Designing a nanobody against SepF

A surface that mixes greasy side chains with charged ones poses a chemical problem: a binder must cover the first without stripping water from the second and leaving them unpaired. Our target, the cell division protein SepF from Prevotellaceae, offers such a site, with methionines, leucines and a tryptophan alongside several acidic residues. The binder is a 120-residue nanobody, numbered sequentially rather than by an antibody scheme. All structures here are computer models, and every effect on binding is predicted from them, not measured.

Target sequence: MVQVITREWEIAKTYIYEVALRDGMIRLDWNDFEMKAWKSKPAVAVKVDEPLGISEMSVKAIDEIKKNINNTLSSVIIIISYKKDQPLMMDELGGMNECLSRLAEEDVEINWGVQEADEITNSRSMTVFAFEKL

Starting nanobody: EVQLAESGGGLVEPGGSLRLSCAASGRISSGTYLGWGRQAPGKQRELVATIDSDGRTNYVDSVKGRFTISRDNAKNTVYLQMNSLKPEDTAVYYCNAISQGRARRIELSWGQGTQVTVSS

The two are predicted to dock like this:
Amino acid sequence: MVQVITREWEIAKTYIYEVALRDGMIRLDWNDFEMKAWKSKPAVAVKVDEPLGISEMSVKAIDEIKKNINNTLSSVIIIISYKKDQPLMMDELGGMNECLSRLAEEDVEINWGVQEADEITNSRSMTVFAFEKL
Amino acid sequence: EVQLAESGGGLVEPGGSLRLSCAASGRISSGTYLGWGRQAPGKQRELVATIDSDGRTNYVDSVKGRFTISRDNAKNTVYLQMNSLKPEDTAVYYCNAISQGRARRIELSWGQGTQVTVSS
Repeated sequence: MVQVITREWEIAKTYIYEVALRDGMIRLDWNDFEMKAWKSKPAVAVKVDEPLGISEMSVKAIDEIKKNINNTLSSVIIIISYKKDQPLMMDELGGMNECLSRLAEEDVEINWGVQEADEITNSRSMTVFAFEKL
Repeated sequence: EVQLAESGGGLVEPGGSLRLSCAASGRISSGTYLGWGRQAPGKQRELVATIDSDGRTNYVDSVKGRFTISRDNAKNTVYLQMNSLKPEDTAVYYCNAISQGRARRIELSWGQGTQVTVSS
């Protein structure tokens, strides 16, 4: 399933439950993340829970974000989730690097984290929060 | 570039303990996670434990309560204390460095690995 979340309160709820309240193997820099959330609101969030590798999920999520923003993309926050009984394999993380390089060429700031999730359907899922330039 | 060297592996009986060490050298940014991964025969390397520069730790569920990761910042050394070892823990253990999320790229570094074998 690919879910596009555009309603402000729903984005905020997703952020709270999937970022702020969770612990993870690779945690977001909390201070930087809080400062960003105080200064601007995410314009859209995309959740990908499909039987795809991390590379394919990241491409799909960014494509959906670009369809659903009105202004230039400023930054993204990427959350990779894995099931407890299917720990993340280290080589999987490199699968994001093509997508990250393309975003960096567009001067998009990127933060990312890795955490366990109990309620995803597939072995991996991805949630991306997108922020627009004002 | 980060360079990583593991030591401390060996053969141990079930229920036993081992302590792995990893000497890290080169450039280590404040946003870098250090940690341990492992590769069992016929499988890919999986994350096992991480520790950040503030000393916050995380573990995969299969080792929680049995393994403890720690670091000595003065020596740039990361340790994995493994207690109550099980045959399922048999693997090559790799020290790793993972760049934190504000990097423009995810950068992964590993050492050559140290064999841990848990067998009677």

At the start, the nanobody's framework lies against target residues Pro87 to Asp91, CDR1 and CDR2 meet the target loop from Asp23 to Arg27, and CDR3 reaches a target helix and the strand bearing Trp112. Mutations are always in the nanobody. Each mutant is made from and compared with the reference, the best design so far.

1. Asn58His changes a CDR2 residue that hydrogen-bonds to target Asp23 and the Gly24 backbone and rests against Gly24 and Met25. Predicted affinity is essentially unchanged, so the reference stays. Histidine keeps these contacts and adds some packing on Asp23, apparently serving as an equivalent polar partner.

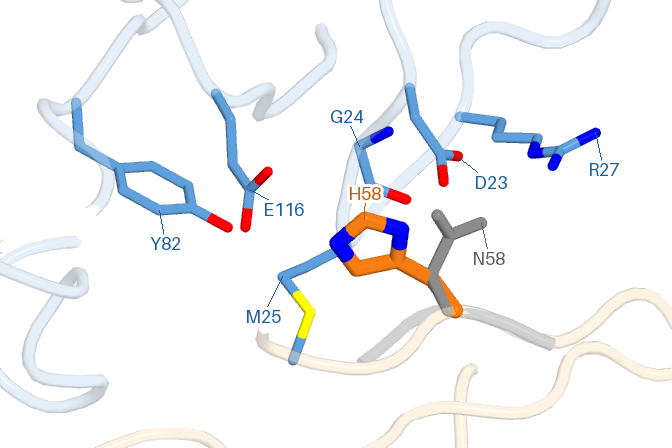
Asn58His near target Asp23, Gly24 and Met25, with the old side chain gray, the new one orange and target residues blue. Throughout, dashed lines are the polar contacts of just the one model drawn; the text goes by what most predictions agree on, which may be fewer bonds.

2. Leu34Met/Ala103Ser alters a CDR1 residue with no lasting target contact and a CDR3 residue that grazes target Ile110. The modelled interface is about as good as before, and neither mutation is kept. Neither new side chain engages SepF steadily, and the nanobody's Leu47 loses its packing on target Leu88 at no evident cost.

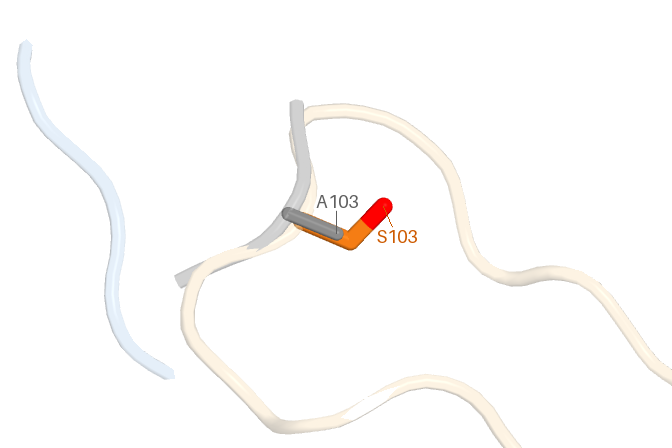
Ala103Ser, with no target residue near enough to be drawn.

3. Tyr59Trp enlarges a CDR2 aromatic that only brushes target Met25. Predicted affinity decreases, and the mutant is dropped. The model finds no reliable placement for this nanobody. The larger ring might disturb CDR2, but the old contact is too slight to explain the result.

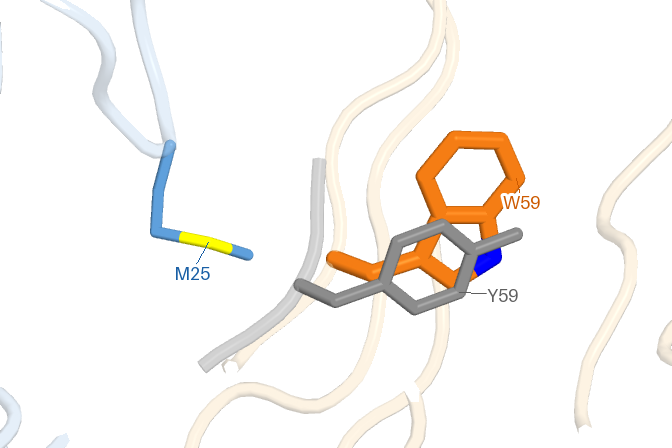
Tyr59Trp beside target Met25.

4. Ile98Leu/Gln100Met changes two CDR3 residues: Ile98 packs against target Ile26 and Trp112, while Gln100 hydrogen-bonds to the backbone of target Arg27. The modelled interface deteriorates, leaving the reference in place. The docking is too uncertain to read new contacts. Leucine branches differently from isoleucine and methionine lacks glutamine's amide, so either could be responsible.

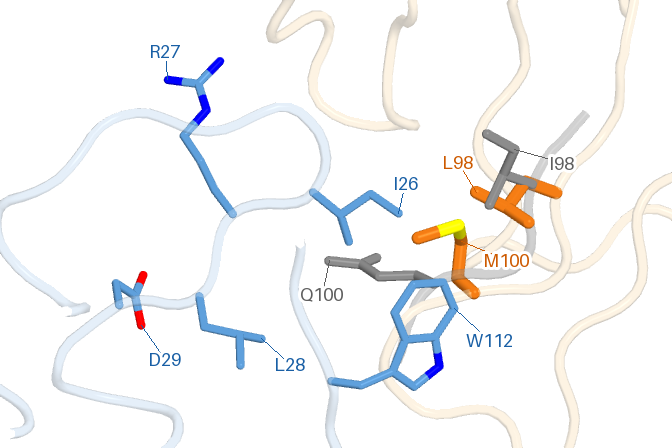
Ile98Leu/Gln100Met with target Ile26, Arg27, Leu28, Asp29 and Trp112.

5. Tyr33Ser/Gln100Tyr replaces both residues that hydrogen-bond to the backbone of target Arg27; Tyr33, in CDR1, also lies against target Ile26 and Arg27. Predicted affinity is lower, and the pair is discarded. Again no dependable pose emerges. Serine gives up a ring's worth of packing, and tyrosine may crowd position 100, but the effects cannot be separated.

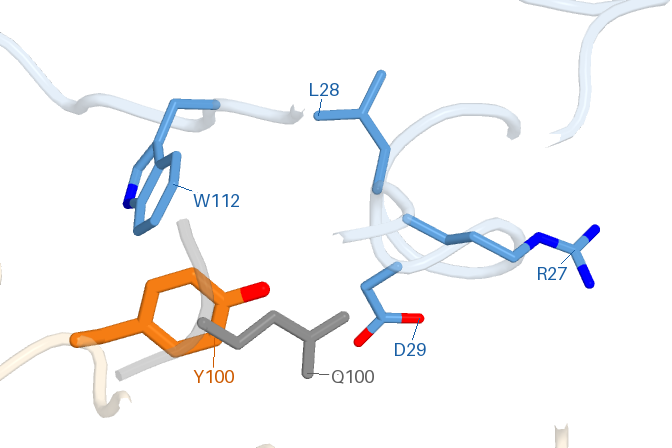
Gln100Tyr, laid onto the earlier design's pose, near target Arg27, Leu28, Asp29 and Trp112.

6. Ser99Asn/Leu108His changes CDR3 residues that respectively skim target Trp112 and pack against target Leu93. Predicted affinity holds level, and the reference stands. Asn99 remains marginal, His108 lightly touches target Met90, Asp91 and Gly94, and the nanobody's Tyr33 and Arg56 stop packing on target Arg27. The Leu93 contact from position 108 therefore seems dispensable here.

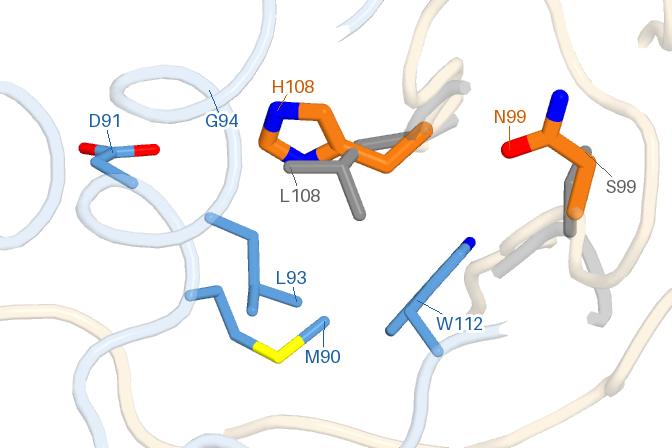
Ser99Asn/Leu108His with target Met90, Asp91, Leu93, Gly94 and Trp112.

7. Ser99His puts a ring in place of the serine at the edge of target Trp112. The modelled interface improves, and this mutant becomes the reference. His99 has no persistent contact with SepF, so direct interactions do not explain the gain. An effect on the shape of CDR3 is possible.

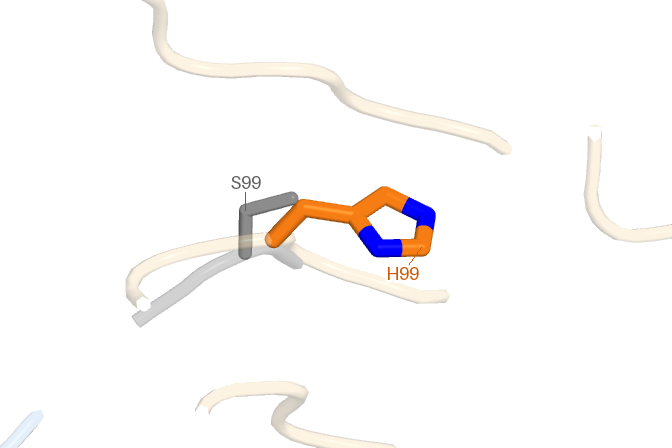
Ser99His, with no target residue within drawing range.

8. Asn58Gly/Ala103Thr removes the side chain that bonds to the target's Gly24 backbone and packs on Gly24 and Met25, and enlarges an alanine now resting on target Ile110. Predicted affinity increases, and both mutations are carried forward. Gly58 only grazes its former partners, and Thr103 just reaches target Ala104. Elsewhere, Lys64 gains a salt bridge to target Glu116, Arg105 a hydrogen bond to target Ser101, and Ile106 packing on target Leu93, while Gln100 loses its hold on target Ile26, Arg27 and Trp112. The benefit may come from a resettling of the whole interface, which neither mutation can claim alone.

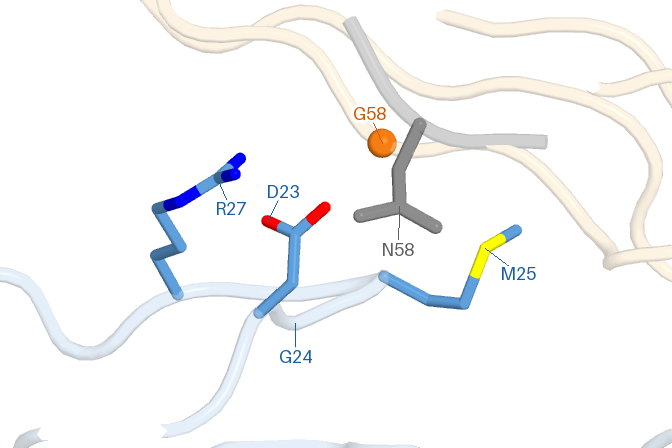
Asn58Gly near target Asp23, Gly24, Met25 and Arg27.

9. Thr50Val/Gln100Val takes away a CDR2 hydroxyl bonded to the backbone of target Met25, against which Thr50 also packs, and a glutamine now only brushing target Ile110 and Trp112. There is no appreciable change in predicted affinity, and neither is adopted. Val50 packs on target Ile26, Val100 makes no steady contact, and Leu108 gains target Met90. Nonpolar packing plausibly offsets the lost hydrogen bond.

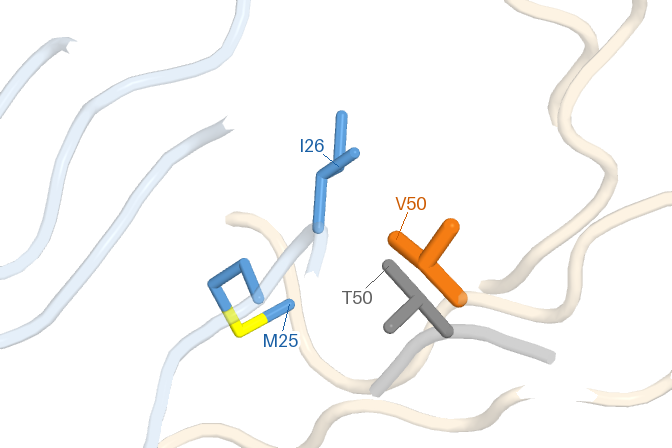
Thr50Val beside target Met25 and Ile26.

10. Arg104Tyr replaces a CDR3 arginine that lies against target Ala104 and hydrogen-bonds to the backbone of target Val108. The modelled interface neither improves nor deteriorates, so arginine stays. Tyrosine keeps the Ala104 contact without the hydrogen bond, suggesting that this bond matters little in this reference.

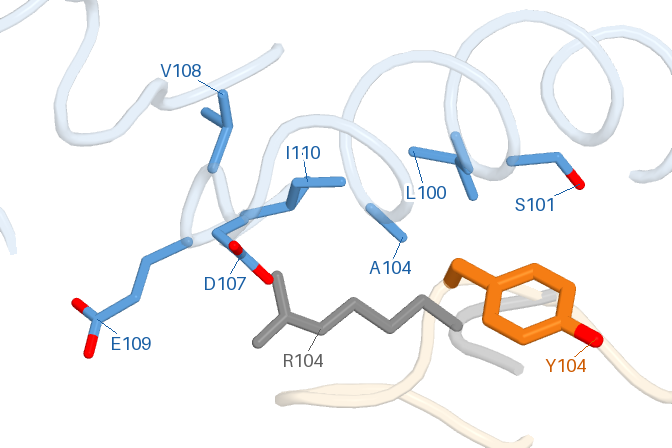
Arg104Tyr with target Ala104, Asp107, Val108, Glu109 and Ile110.

11. Tyr33Phe/Arg105Phe removes polar groups from two contacts. Tyr33 touches target Ile26 and bonds to the Arg27 backbone; Arg105, in CDR3, touches target Asn97 and bonds to Ser101. Predicted affinity is higher, giving a new reference. Phe33 packs on target Ile26 and Trp112, and Phe105 on target Leu100 and Ile110, with its backbone bonded to Asn97. Salt bridges form from Arg56 to target Asp32 and from Lys64 to target Asp23. Arg104 moves onto target Asn97, while Thr50 and Ile106 lose packing on target Met25 and Leu93, respectively. Both rings probably suit their nonpolar surroundings, though their shares of the gain are unknown.

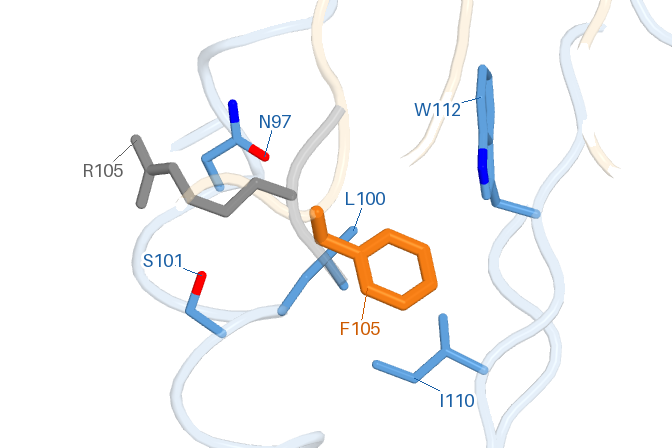
Arg105Phe with target Asn97, Leu100, Ser101, Ile110 and Trp112.

12. Arg56Gly/Phe105Ala removes a CDR2 arginine paired with target Asp29 and Asp32, along with the ring on target Leu100 and Ile110. Predicted affinity decreases, and the reference is retained. Gly56 has no stable partner, and Ala105 only packs on target Asn97, without the backbone bond. Thr50 regains packing on target Met25 and Gln100 engages target Trp112, apparently too little to replace the lost salt bridges and buried surface.

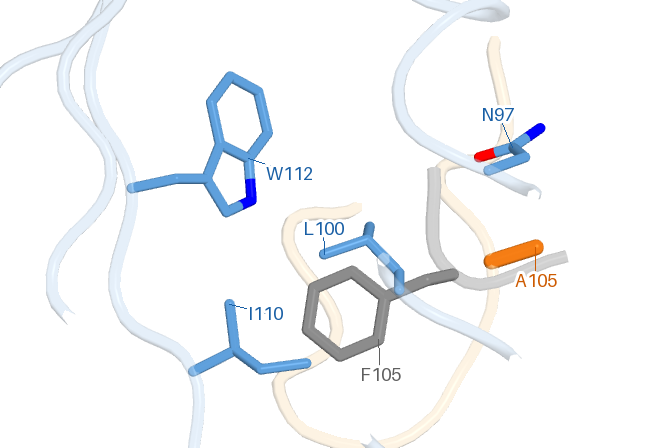
Phe105Ala near target Asn97, Leu100, Ile110 and Trp112.

13. Arg56Gly/Phe105His removes the same salt-bridging arginine but keeps a ring where phenylalanine met target Leu100 and Ile110. The modelled interface deteriorates, so this pair is also set aside. His105, like alanine, contacts only target Asn97, and Gly56 again holds nothing. A polar ring may be a poor match for this greasy patch, although the missing arginine could account for the loss too.

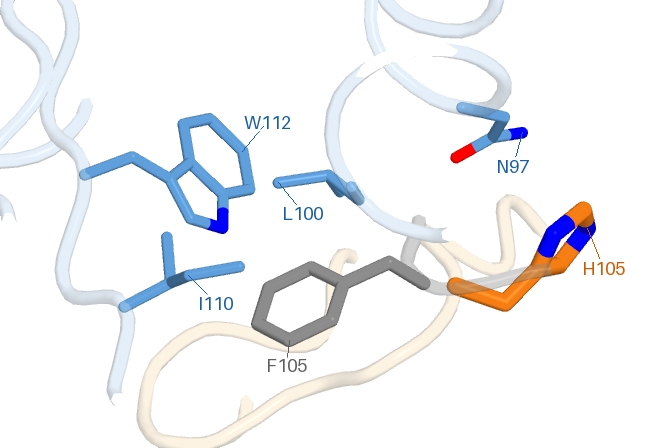
Phe105His near target Asn97, Leu100, Ile110 and Trp112.

14. Ile98Leu/Leu108Glu changes residues that now rest on target Trp112 and Met90, respectively. The mutant's predicted affinity is lower, and it is not kept. Leu98 meets Met90 instead of Trp112, and Glu108 scarcely reaches Met90. Leaving the tryptophan may be costly, as may placing a carboxylate by a nonpolar patch near target Asp91.

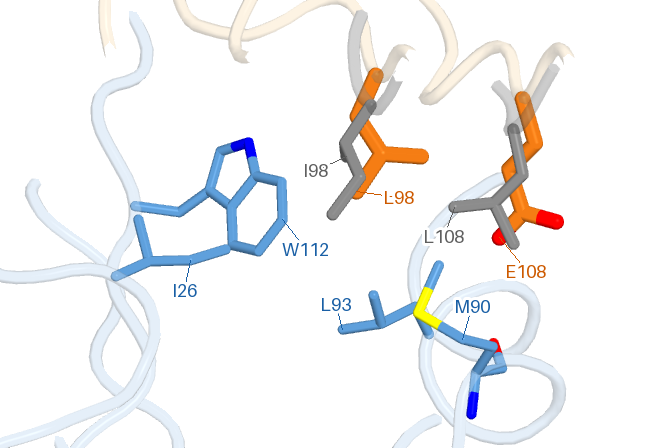
Ile98Leu/Leu108Glu with target Ile26, Met90, Leu93 and Trp112.

15. Phe105Ala/Leu108Glu replaces the ring on target Leu100 and Ile110 and the leucine on target Met90. The modelled interface deteriorates, and the reference is unchanged. Ala105 again reaches only target Asn97, and Glu108 grazes Met90 and Leu93. Arg56 is present this time, so the decline probably reflects lost hydrophobic packing, the added charge, or both.

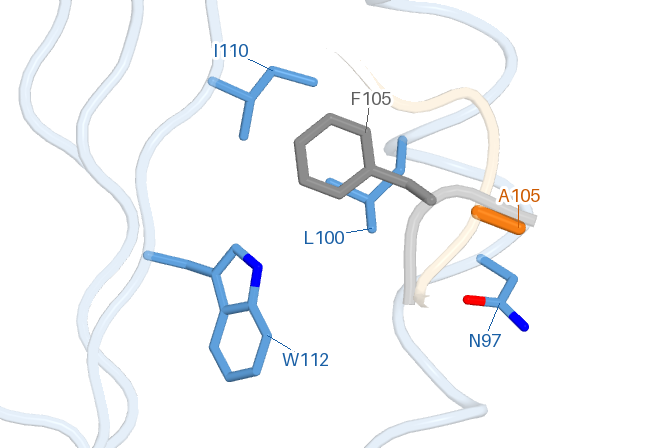
Phe105Ala, from the pair with Leu108Glu, beside target Asn97, Leu100, Ile110 and Trp112.

16. Arg104Tyr returns in a reference whose arginine now lies against target Asn97. This time predicted affinity decreases, and arginine is retained. Tyr104 settles on target Ala104, Glu109 and Ile110, while Phe105 loses its packing on target Leu100 and Ile110 and its backbone bond to Asn97. The tyrosine seems to displace its neighbor, which would explain why it was harmless before Phe105 was present.

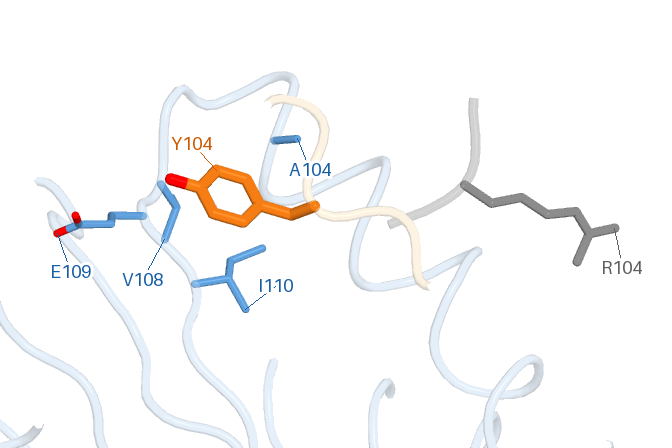
Arg104Tyr, with the old binder laid onto the new pose, near target Ala104, Val108, Glu109 and Ile110.

The best design is mutant 11, carrying Tyr33Phe/Asn58Gly/Ser99His/Ala103Thr/Arg105Phe. Its predicted affinity is far higher than that of the starting nanobody, and its modelled interface is of moderate confidence.

Final nanobody: EVQLAESGGGLVEPGGSLRLSCAASGRISSGTFLGWGRQAPGKQRELVATIDSDGRTGYVDSVKGRFTISRDNAKNTVYLQMNSLKPEDTAVYYCNAIHQGRTRFIELSWGQGTQVTVSS

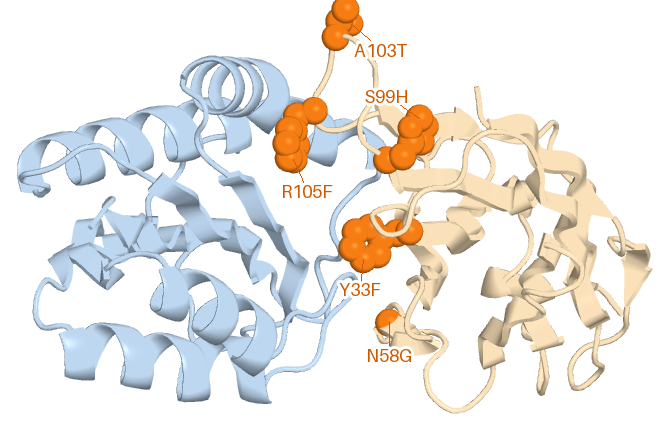
The final complex, with SepF pale blue, the nanobody pale orange and side chains that differ from the start as orange spheres.

The predictions favor a binder that covers SepF's nonpolar patches with nonpolar side chains. Phe33 and Ile98 meet target Trp112, with Phe33 also on Ile26. Phe105 and Ile106 together cover target Met96, Leu100, Ile110 and Trp112, and both bond through their backbones to target Asn97. Target Met90 is surrounded by the nanobody's Arg45, Leu47, Asn96, Leu108 and Trp110. Positive residues suit the acidic parts of the site: Arg56 pairs with target Asp29 and Asp32, and Lys64 with target Asp23 and Glu116. The models also favor histidine at nanobody position 99 and the Gly58/Thr103 pair, although these make little direct contact.

The predictions disfavor tryptophan at nanobody position 59, and tyrosine at 104 once Phe105 is present. With less certainty, because they were tested only in pairs, they also argue against serine at 33, glycine at 56, leucine at 98, methionine or tyrosine at 100, alanine or histidine at 105, and glutamate at 108.